The site on this target, an ACT domain-containing protein from fabids, posed a mixed chemical problem. Its β-strands displayed leucine and valine side chains among charged residues of both signs, next to a loop bearing lysines. An antibody Fv therefore had to cover a nonpolar patch while accommodating the charges around it.

Target sequence: MNLVKMVLLQVTVKTLKKGFLINVLLEKNSPGMLVSVLEAFEELGLDVLDARVSCEDSFQLEAVGRESHKNDSVDAQVVKQAVLQAIKKED

Starting Fv: VH: QVQLVQSGAEVKKPGSSVKVSCKASGGIFKKYDYSWVRQAPGQGLEWMGGIFLILGQLNYAQKFQGRVTITADESTSTAYMELSSLRSEDTAVYYCARNEQFIFAIVFWGQGTLVTVSS VL: DIQMTQSPSSLSASVGDRVTITCRASQSINNDLNWYQQKPGKAPKLLIYAASSLQSGVPSRFSGSGSGTDFTLTISSLQPEDFATYYCQQTEDELYTFGQGTKVEIK

This is the structural model for those sequences.
């Protein structure tokens, strides 16, 4: 019997007038999680202006981001999906 | 340790302006979102506006749009709020405050600055 | 601007009472709602953020609930130090609007 419960996670992206606030909380960390998430930001063309990270037993990332080149191709939902895909790759 | 130290009380005449300063310590000044909140005697809290320095972002409550100017000087770690065309109903304690942007809440408050507007 | 309406404006209660205060937003603010306590002559103190998250150092008798437009602050057993004015604040739209306040007085 396998009682694998979905890891309680928070992936929220709040749109600000000039950027995004990104919050990621996973009950369990895995090797490469931080790199995978940061690579997702890079592929979207997001500059990370500030961040707080904890990569111990759990994974927690709090970041302020902004589009590197203003072309309005990135919104909060796009950022959120990219982060979710990055998490899924590492799990 | 976070501290927000505001300039002293002021007495102003109607039609003039006031500029309140707020010197921040206990962190990297430009990383944070700073708010100005006022409270008239016996009245509730009223958010006036804020500056999120790392993004260069300014927001003003509609009630104060056109009369309030919020600025900051990174070299002195000081935020400023200027309110123009003062009226007697602008008599209030004015607080500067630092938001914790990742939880979107005010945790740190200045001591408040009483501004009295009277003839 | 989003309008925040608190109810009641004031209430009287005894030590040990369960107290509830409500806050209604003029449009959905998801869970972007904070609760503050203010005592006379003092700056406000954060109690609850994100509708239901308890700030560090705040007693567990305080709790928050709700989402969308309707929110509640509950004090499960009122203590002498809880007589104060309570404010909700929305933060959904970068225009961090406060409610008008609810004064909790001793009966």
């Amino acid at each position: 019997m396998n009682l694998v419960k979905m890891v309680l996670l928070q992936v929220t992206v709040k749109t600000l007038k000039k950027g995004f606030l990104i919050n990621v909380l996973l009950e369990k960390n895995s090797p490469g999680m931080l790199v995978s998430v940061l690579e997702a930001f890079e592929e979207l063309g997001l500059d990370v202006l500030d961040a707080r990270v904890s990569c111990e037993d759990s994974f927690q990332l709090e970041a302020v981001g902004r589009e590197s080149h203003k072309n309005d191709s990135v919104d909060a939902q796009v950022v959120k999906q990219a982060v979710l895909q990055a998490i899924k790759k590492e799990d | 340790q976070v501290q927000l130290v505001q300039s002293g009380a002021e007495v102003k005449k109607p039609g003039s302006s006031v500029k309140v300063s707020c010197k921040a310590s206990g962190g990297i000044f430009k990383k944070y979102d700073y708010s100005w909140v006022r409270q008239a005697p016996g009245q509730g809290l009223e958010w006036m506006g804020g500056i999120f320095l790392i993004l260069g972002q300014l927001n003003y409550a509609q009630k104060f749009q056109g009369r309030v100017t919020i600025t900051a000087d990174e070299s002195t770690s000081t935020a400023y709020m200027e309110l123009s065309s003062l009226r007697s109903e602008d008599t209030a304690v004015y607080y500067c405050a630092r938001n914790e942007q990742f939880i979107f809440a005010i945790v740190f408050w200045g001591q408040g600055t009483l501004v009295t507007v009277s003839s | 601007d989003i309008q925040m309406t608190q109810s009641p404006s004031s209430l009287s209660a005894s030590v040990g009472d369960r107290v509830t205060i409500t806050c209604r937003a003029s449009q959905s603010i998801n869970n972007d709602l904070n609760w503050y306590q203010q005592k006379p002559g003092k700056a406000p103190k954060l109690l609850i953020y994100a509708a239901s998250s308890l700030q560090s150092g705040v007693p567990s008798r305080f709790s928050g609930s709700g989402s969308g437009t309707d929110f509640t602050l509950t004090i499960s057993s009122l203590q002498p130090e809880d007589f104060a004015t309570y404010y909700c604040q929305q933060t959904e739209d970068e225009l961090y609007t406060f409610g008008q306040g609810t004064k909790v007085e001793i009966k």

All structures and binding effects described here were computed, and none was measured. Numbering runs sequentially along each chain rather than following an antibody scheme. Binder residues are marked VH or VL, and unmarked residues belong to the target. Each variant was built on and compared with the current lead, initially the starting Fv.

## Variant 1

Within the binder, VH G56D+Q57E+L58E+F104L increased the predicted affinity for the target. VH Asp56 and VH Glu58 preserved the backbone hydrogen bonds of their predecessors to Lys18 and Lys17, respectively. VH Glu57 lay against both lysines and still bonded to the Lys18 backbone, though no longer to that of Lys17. VH Leu104 touched Lys14 and Leu21, as the phenylalanine had. At Lys14, a salt bridge from VL Glu92 appeared and a backbone hydrogen bond from VL Thr91 disappeared.

Added negative charge beside the lysine loop plausibly helped, although no edit was tested alone. This variant became the current lead.

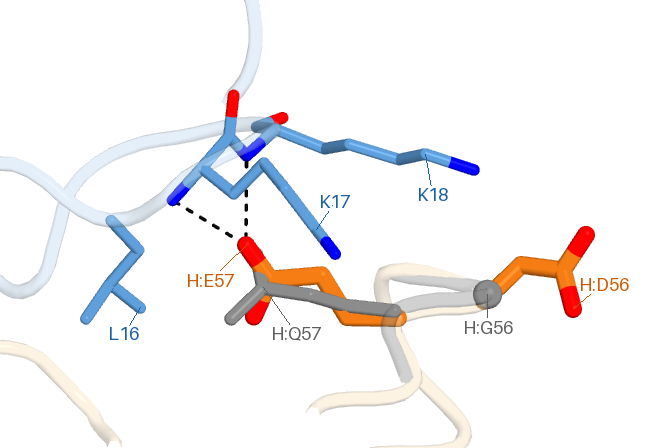
VH Q57E and G56D beside target Leu16, Lys17 and Lys18, with old side chains in gray, new ones in orange and target residues in blue. Here and below, any dashes link polar atoms that lie close in one sampled model; the text follows the consensus of the predictions, so the two can differ.

## Variant 2

The computed verdict on VL D32E was a probable gain in affinity. VL Glu32 kept the aspartate's salt bridge with Lys14 and also packed against that lysine, while VL Glu92 gave up its own bridge. The extra methylene probably let the side chain lie along Lys14 while still pairing with its charge. The edit was carried forward.

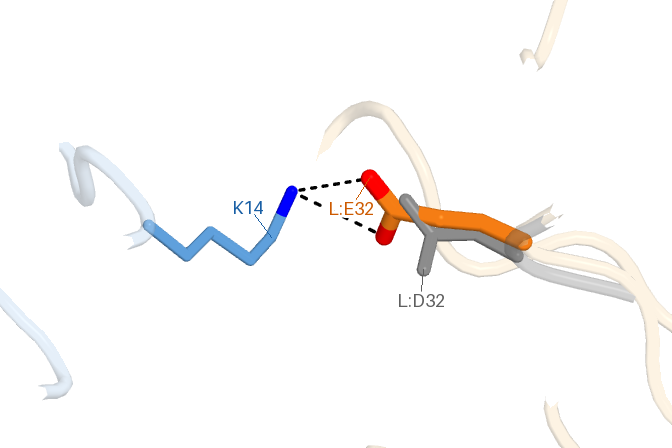
VL D32E beside target Lys14.

## Variant 3

What VH L55F+E57G+E100N+F102M did, in the prediction, was sharply reduce binding. No reliable pose emerged, so only the former contacts could be examined. VH Leu55 had nestled among Leu16, Lys18, Gly19, Val64 and Arg66, and VH Phe102 had covered Leu21, Arg52 and Glu62 through Val64. VH Glu57 had held the lysine loop, and VH Glu100 had formed a salt bridge with Arg52. Reshaping both hydrophobic anchors while removing acidic groups may have been too disruptive. The current lead was retained.

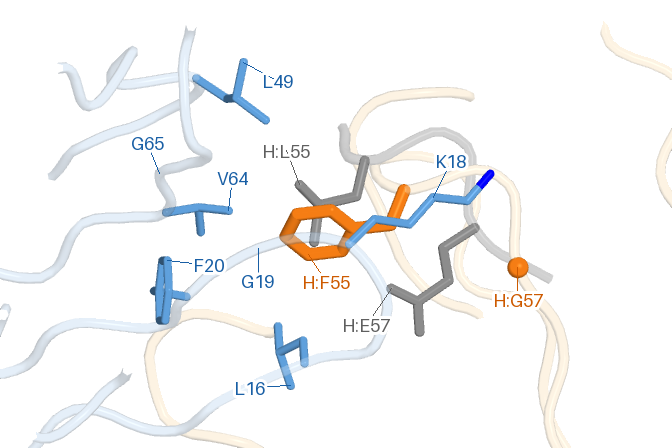
VH L55F and E57G near target Leu16, Lys18, Gly19, Leu49 and Val64.

## Variant 4

Per the model, binding after VH L53P+I106S with VL E94D moved upward relative to the current lead. VL Asp94 kept the hydrogen bond to the Lys17 backbone and rested against Lys17 instead of Leu16, which VH Leu104 now reached. Neither edited VH position contacted the target consistently, before or after. VH Phe52 lost Val64, and VH Glu100 lost its bridge to Arg52.

Trading an acidic neighbor of Leu16 for a nonpolar one made chemical sense, but indirect effects of the VH edits could also have been responsible. All three edits were carried forward.

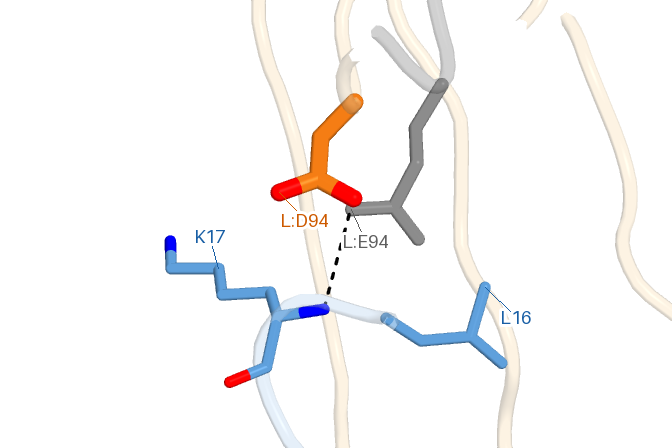
VL E94D beside target Leu16 and Lys17.

## Variant 5

Next to the current lead, the variant carrying VH Q101H+F102L with VL E32M+E92D was predicted to bind far worse. Its placement on the target was uncertain. In the lead, VH Gln101 hydrogen-bonded to Asp50 and Arg52, VH Phe102 spread across the strands, and VL Glu32 and VL Glu92 engaged Lys14. Methionine could not form the salt bridge, and leucine offered less surface than phenylalanine, either of which might have mattered. The edits were discarded.

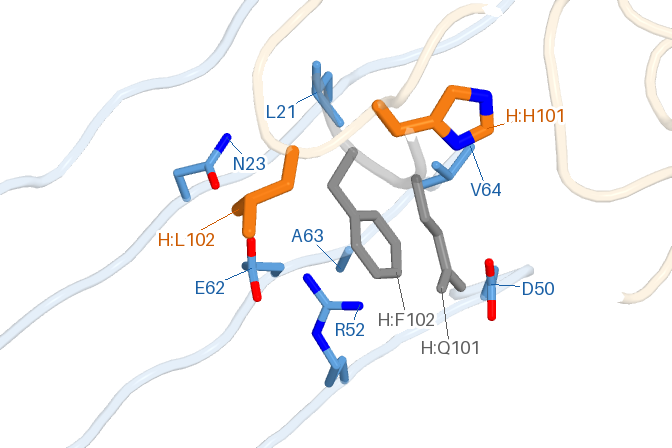
VH F102L and Q101H, laid onto the earlier pose, near target Leu21, Asp50, Arg52, Glu62 and Val64.

## Variant 6

The VL E92Y edit greatly decreased the predicted affinity. VL Tyr92 maintained the backbone hydrogen bond to Lys14, but VH Phe102 lost Leu21 and VH Leu104 lost Leu16. The side chain evidently mattered despite bonding through its backbone, perhaps because a bulky, neutral ring weakened attraction to Lys14 or disturbed nearby packing. VL Glu92 was kept.

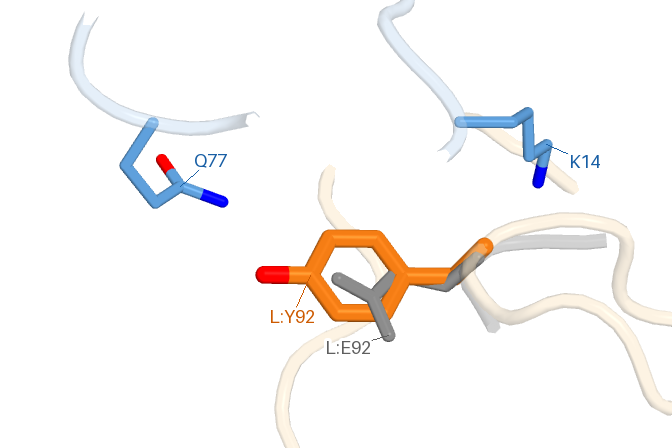
VL E92Y near target Lys14 and Gln77, with the old binder laid onto the new pose.

## Variant 7

For VH K30S, the calculations pointed to a large loss in affinity. Neither the lysine nor the serine in this CDR-H1 position made lasting contact with the target, and the contacts did not explain the result. The lead was unchanged.

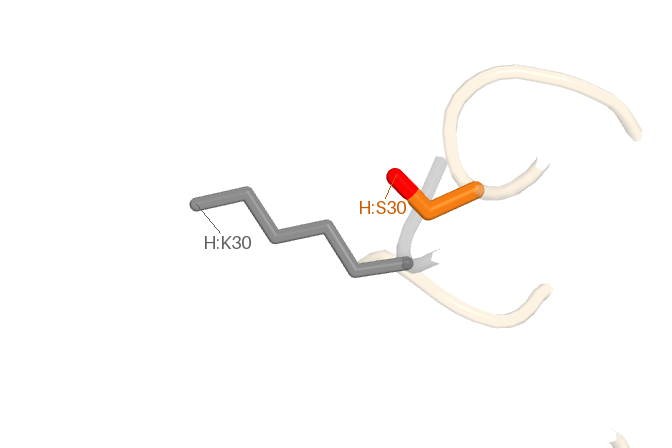
VH K30S, with no target residue close enough to be drawn.

## Variant 8

The modelled effect of VH F52A+L55Y+N59Y+L104D was to reduce binding severely. The complex could not be modelled with confidence. VH Phe52, VH Leu55 and VH Leu104 had converged on Leu16, whereas VH Asn59 had only grazed Lys17. Truncating the phenylalanine and placing a carboxylate by Leu16 and Leu21 would be expected to break up this nonpolar cluster, although individual effects were unresolved. The variant was dropped.

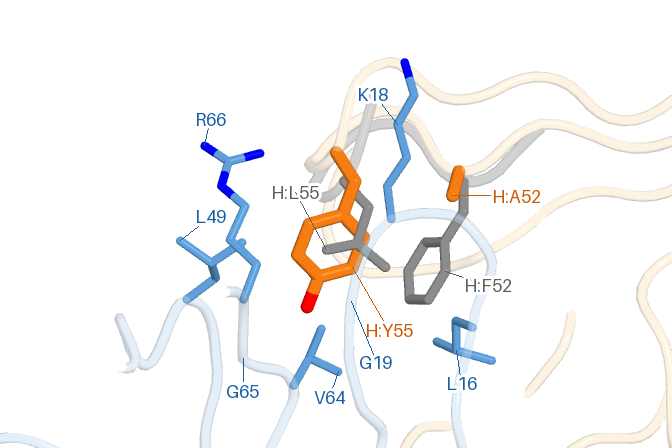
VH L55Y and F52A, laid onto the earlier pose, near target Leu16, Lys18, Gly19, Val64 and Arg66.

## Variant 9

Predicted binding after VH F52N+I54L+L55I+L104Q moved far below that of the current lead. No dependable binding mode was found. Polar amides replaced hydrophobic side chains that had met Leu16, and the isomer swaps altered the branching of VH Ile54, against Leu49, and VH Leu55, against Leu16 and Val64. Poorer burial of the target's nonpolar patch was a plausible cause. None of the edits was kept.

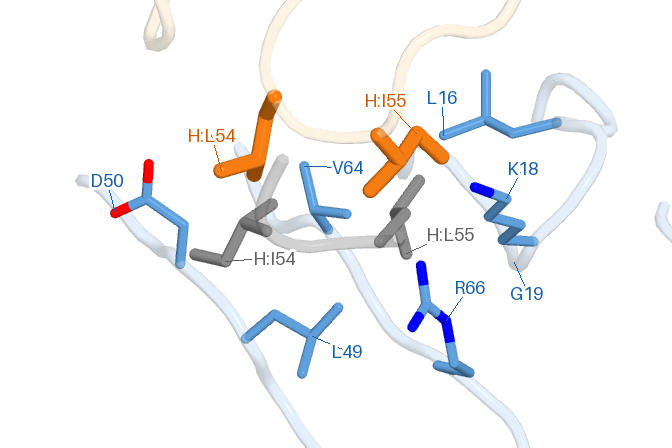
VH L55I and I54L near target Leu16, Leu49 and Val64.

## Variant 10

Compared with the current lead, VH E57W+N59D with VL E32D was expected to bind much more weakly. VH Trp57 still lay against Lys17 and Lys18 but lacked the glutamate's hydrogen bonds to their backbone. VL Asp32 retained the Lys14 salt bridge without the packing, reversing variant 2. VH Leu55 lost Gly19, and VH Leu104 lost Leu21. A new salt bridge from VH Asp59 to Lys17 apparently did not compensate, and the lead stood.

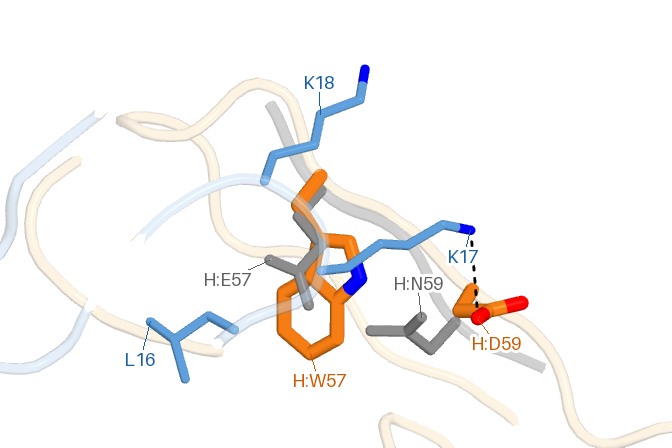
VH E57W and N59D beside target Leu16, Lys17 and Lys18.

## Variant 11

On its own, VH F52I markedly decreased the computed affinity. No trustworthy pose remained. VH Phe52 had rested against Leu16, and because isoleucine is also hydrophobic, the result suggested that the ring's size or flat shape mattered, either for that contact or for supporting CDR-H2. The phenylalanine stayed.

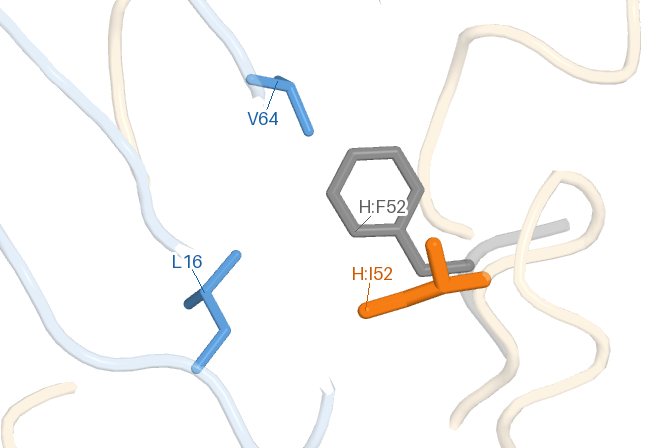
VH F52I, laid onto the earlier pose, near target Leu16 and Val64.

## Variant 12

The prediction for VH N59Y was a substantial loss in affinity. The asparagine had brushed Lys17, whereas the tyrosine found no stable contact. VH Leu55 lost Lys18 and VL Asp94 lost its packing against Lys17, although VH Phe52 regained Val64. The larger ring may have unsettled its neighbors along the lysine loop. The edit was not adopted.

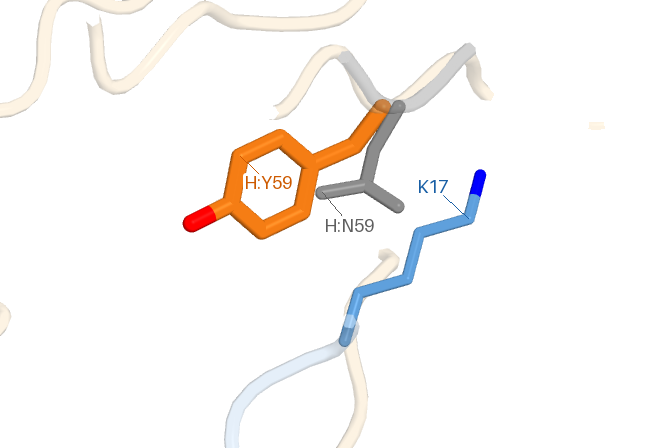
VH N59Y near target Lys17.

## Variant 13

What VH K30S with VL E92Y+Y96W did was greatly reduce modelled binding. The pose was indeterminate. Of the replaced residues, only VL Glu92 had engaged the target consistently, through its backbone bond to Lys14. VH K30S and VL E92Y had each been unfavorable alone, so little could be inferred about VL Y96W. The current lead remained.

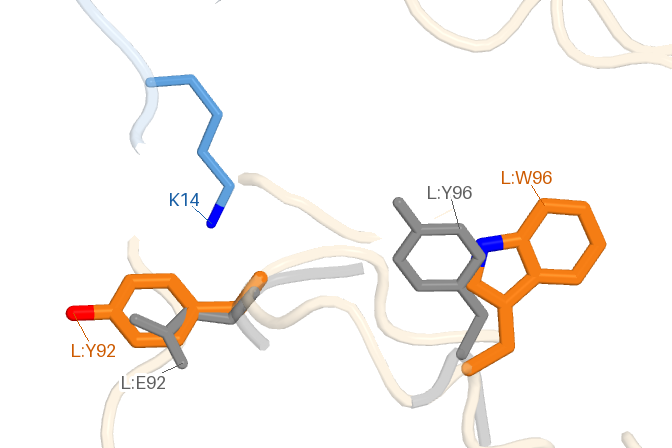
VL E92Y and Y96W, laid onto the earlier pose, near target Lys14.

## Variant 14

According to the model, binding after VH F52L+L55I with VL E92R+D94T fell steeply. The binder shifted on the target. VH Leu52 only skimmed Leu16 and Val64, while VH Ile55 reached Leu49 but left Gly19 and Arg66. VL Arg92 and VL Thr94 made only glancing contacts, without the hydrogen bonds to Lys14 and Lys17. The contacts of VH Ile54 with Leu49 and VH Gln101 with Asp50 also disappeared. Repulsion between VL Arg92 and Lys14 may have contributed, and the variant was set aside.

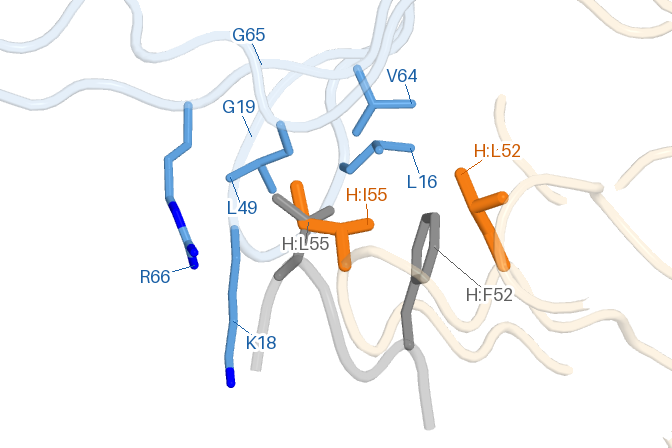
VH L55I and F52L near target Leu16, Gly19, Leu49, Val64 and Arg66.

## Variant 15

Next to the current lead, the VH K31E+L55P+E57A variant was predicted to bind far worse. It could not be positioned reliably. VH Lys31 had formed a salt bridge with Asp50, which glutamate would be expected to repel. Proline could hardly reproduce the reach of VH Leu55 toward Val64, and alanine lacked the carboxylate of VH Glu57 beside the lysine loop. Any of these could have been responsible, and none was retained.

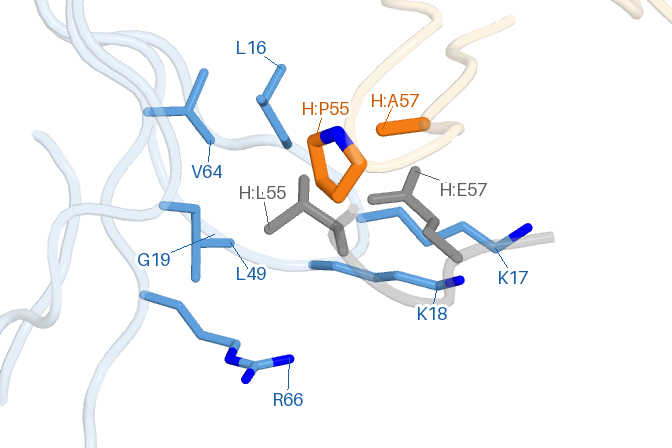
VH L55P and E57A near target Leu16, Lys17, Lys18 and Val64.

## Variant 16

Together, VH F52L+I54Y+F102R and VL D94Q strongly decreased the predicted affinity. No convincing complex was obtained. The edits altered the binder's partners for Leu16, Leu49, the Leu21 and Val64 surface, and Lys17, respectively. Arginine at VH 102 would bring positive charge to nonpolar residues and Arg52, perhaps a poor match despite the nearby Asp50 and Glu62, though its effect was not isolated. The lead was kept.

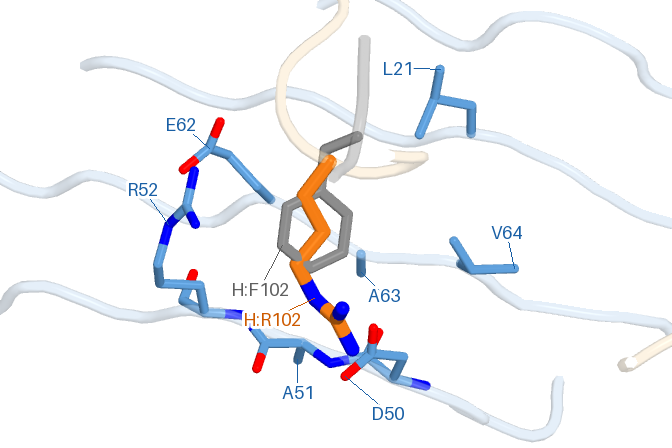
VH F102R, laid onto the earlier pose, near target Leu21, Asp50, Arg52, Glu62 and Val64.

## Variant 17

The computed reading of VH D56G+L104F with VL E32D+D94E was a large loss in affinity. Each edit restored a starting residue. VH Gly56 kept the backbone bond to Lys18, but VH Phe104 missed Leu16, and VL Asp32 and VL Glu94 made no persistent contacts. VH Gln101 and VH Phe102 also withdrew from Asp50, although VH Ile54 gained it and VH Phe52 reached Val64. Since both VL residues had engaged the target in the starting Fv, their fit probably depended on their surroundings. The reversions were rejected.

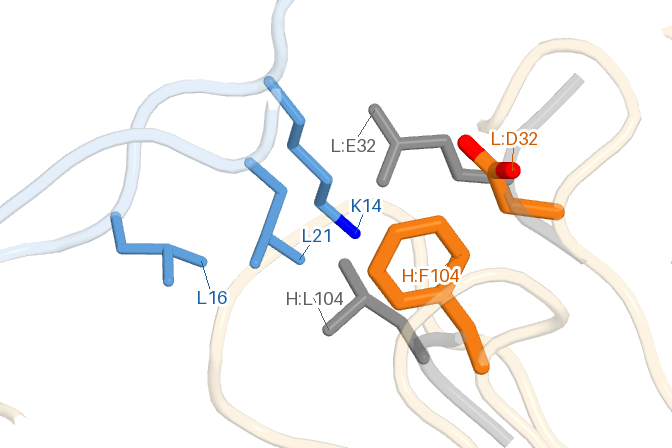
VH L104F and VL E32D near target Lys14, Leu16 and Leu21.

## The best design and the preferences of the site

Variant 4 was the best design overall, carrying VH L53P+G56D+Q57E+L58E+F104L+I106S and VL D32E+E94D. It was predicted to bind far better than the starting Fv, with a confidently modelled interface.

Final Fv: VH: QVQLVQSGAEVKKPGSSVKVSCKASGGIFKKYDYSWVRQAPGQGLEWMGGIFPILDEENYAQKFQGRVTITADESTSTAYMELSSLRSEDTAVYYCARNEQFILASVFWGQGTLVTVSS VL: DIQMTQSPSSLSASVGDRVTITCRASQSINNELNWYQQKPGKAPKLLIYAASSLQSGVPSRFSGSGSGTDFTLTISSLQPEDFATYYCQQTEDDLYTFGQGTKVEIK

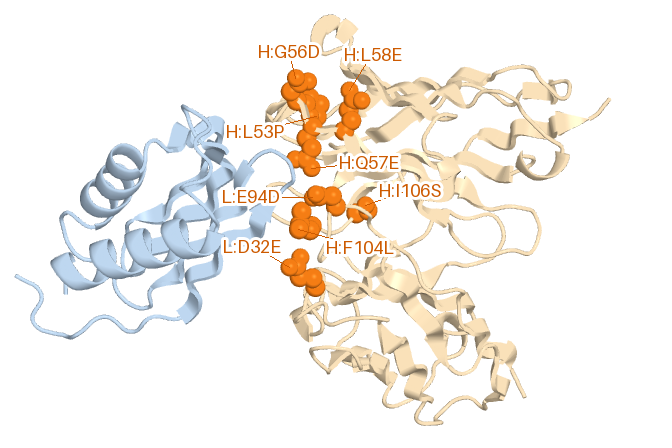
The final complex, with the target in pale blue, the binder in pale orange and side chains differing from the start as orange spheres.

The predictions favored a closely fitted hydrophobic center. VH Phe52, VH Leu55 and VH Leu104 surrounded Leu16, VH Ile54 met Leu49, and VH Phe102 lay across Leu21, Arg52 and Val64. Only VH 52 was tested singly, and there aliphatic isoleucine did not substitute for the aromatic ring.

Around that center, the predictions favored complementary charge and hydrogen bonding. Lys14 was best served by glutamate at VL 32 and VL 92. The Lys17 and Lys18 loop was held largely through hydrogen bonds involving backbone atoms, by acidic residues at VH 56 to 58 and VL 94. Asp50 was matched by VH Lys31, and VH Gln101 bonded to both Asp50 and Arg52.

The predictions argued against tyrosine at VL 92 or VH 59 and against serine at VH 30, even though that position lay outside the interface. Less directly, since the evidence came from combined edits, they disfavored polar or charged replacements in the hydrophobic center, reshaping VH Leu55, and placing like charges opposite Lys14 or Asp50.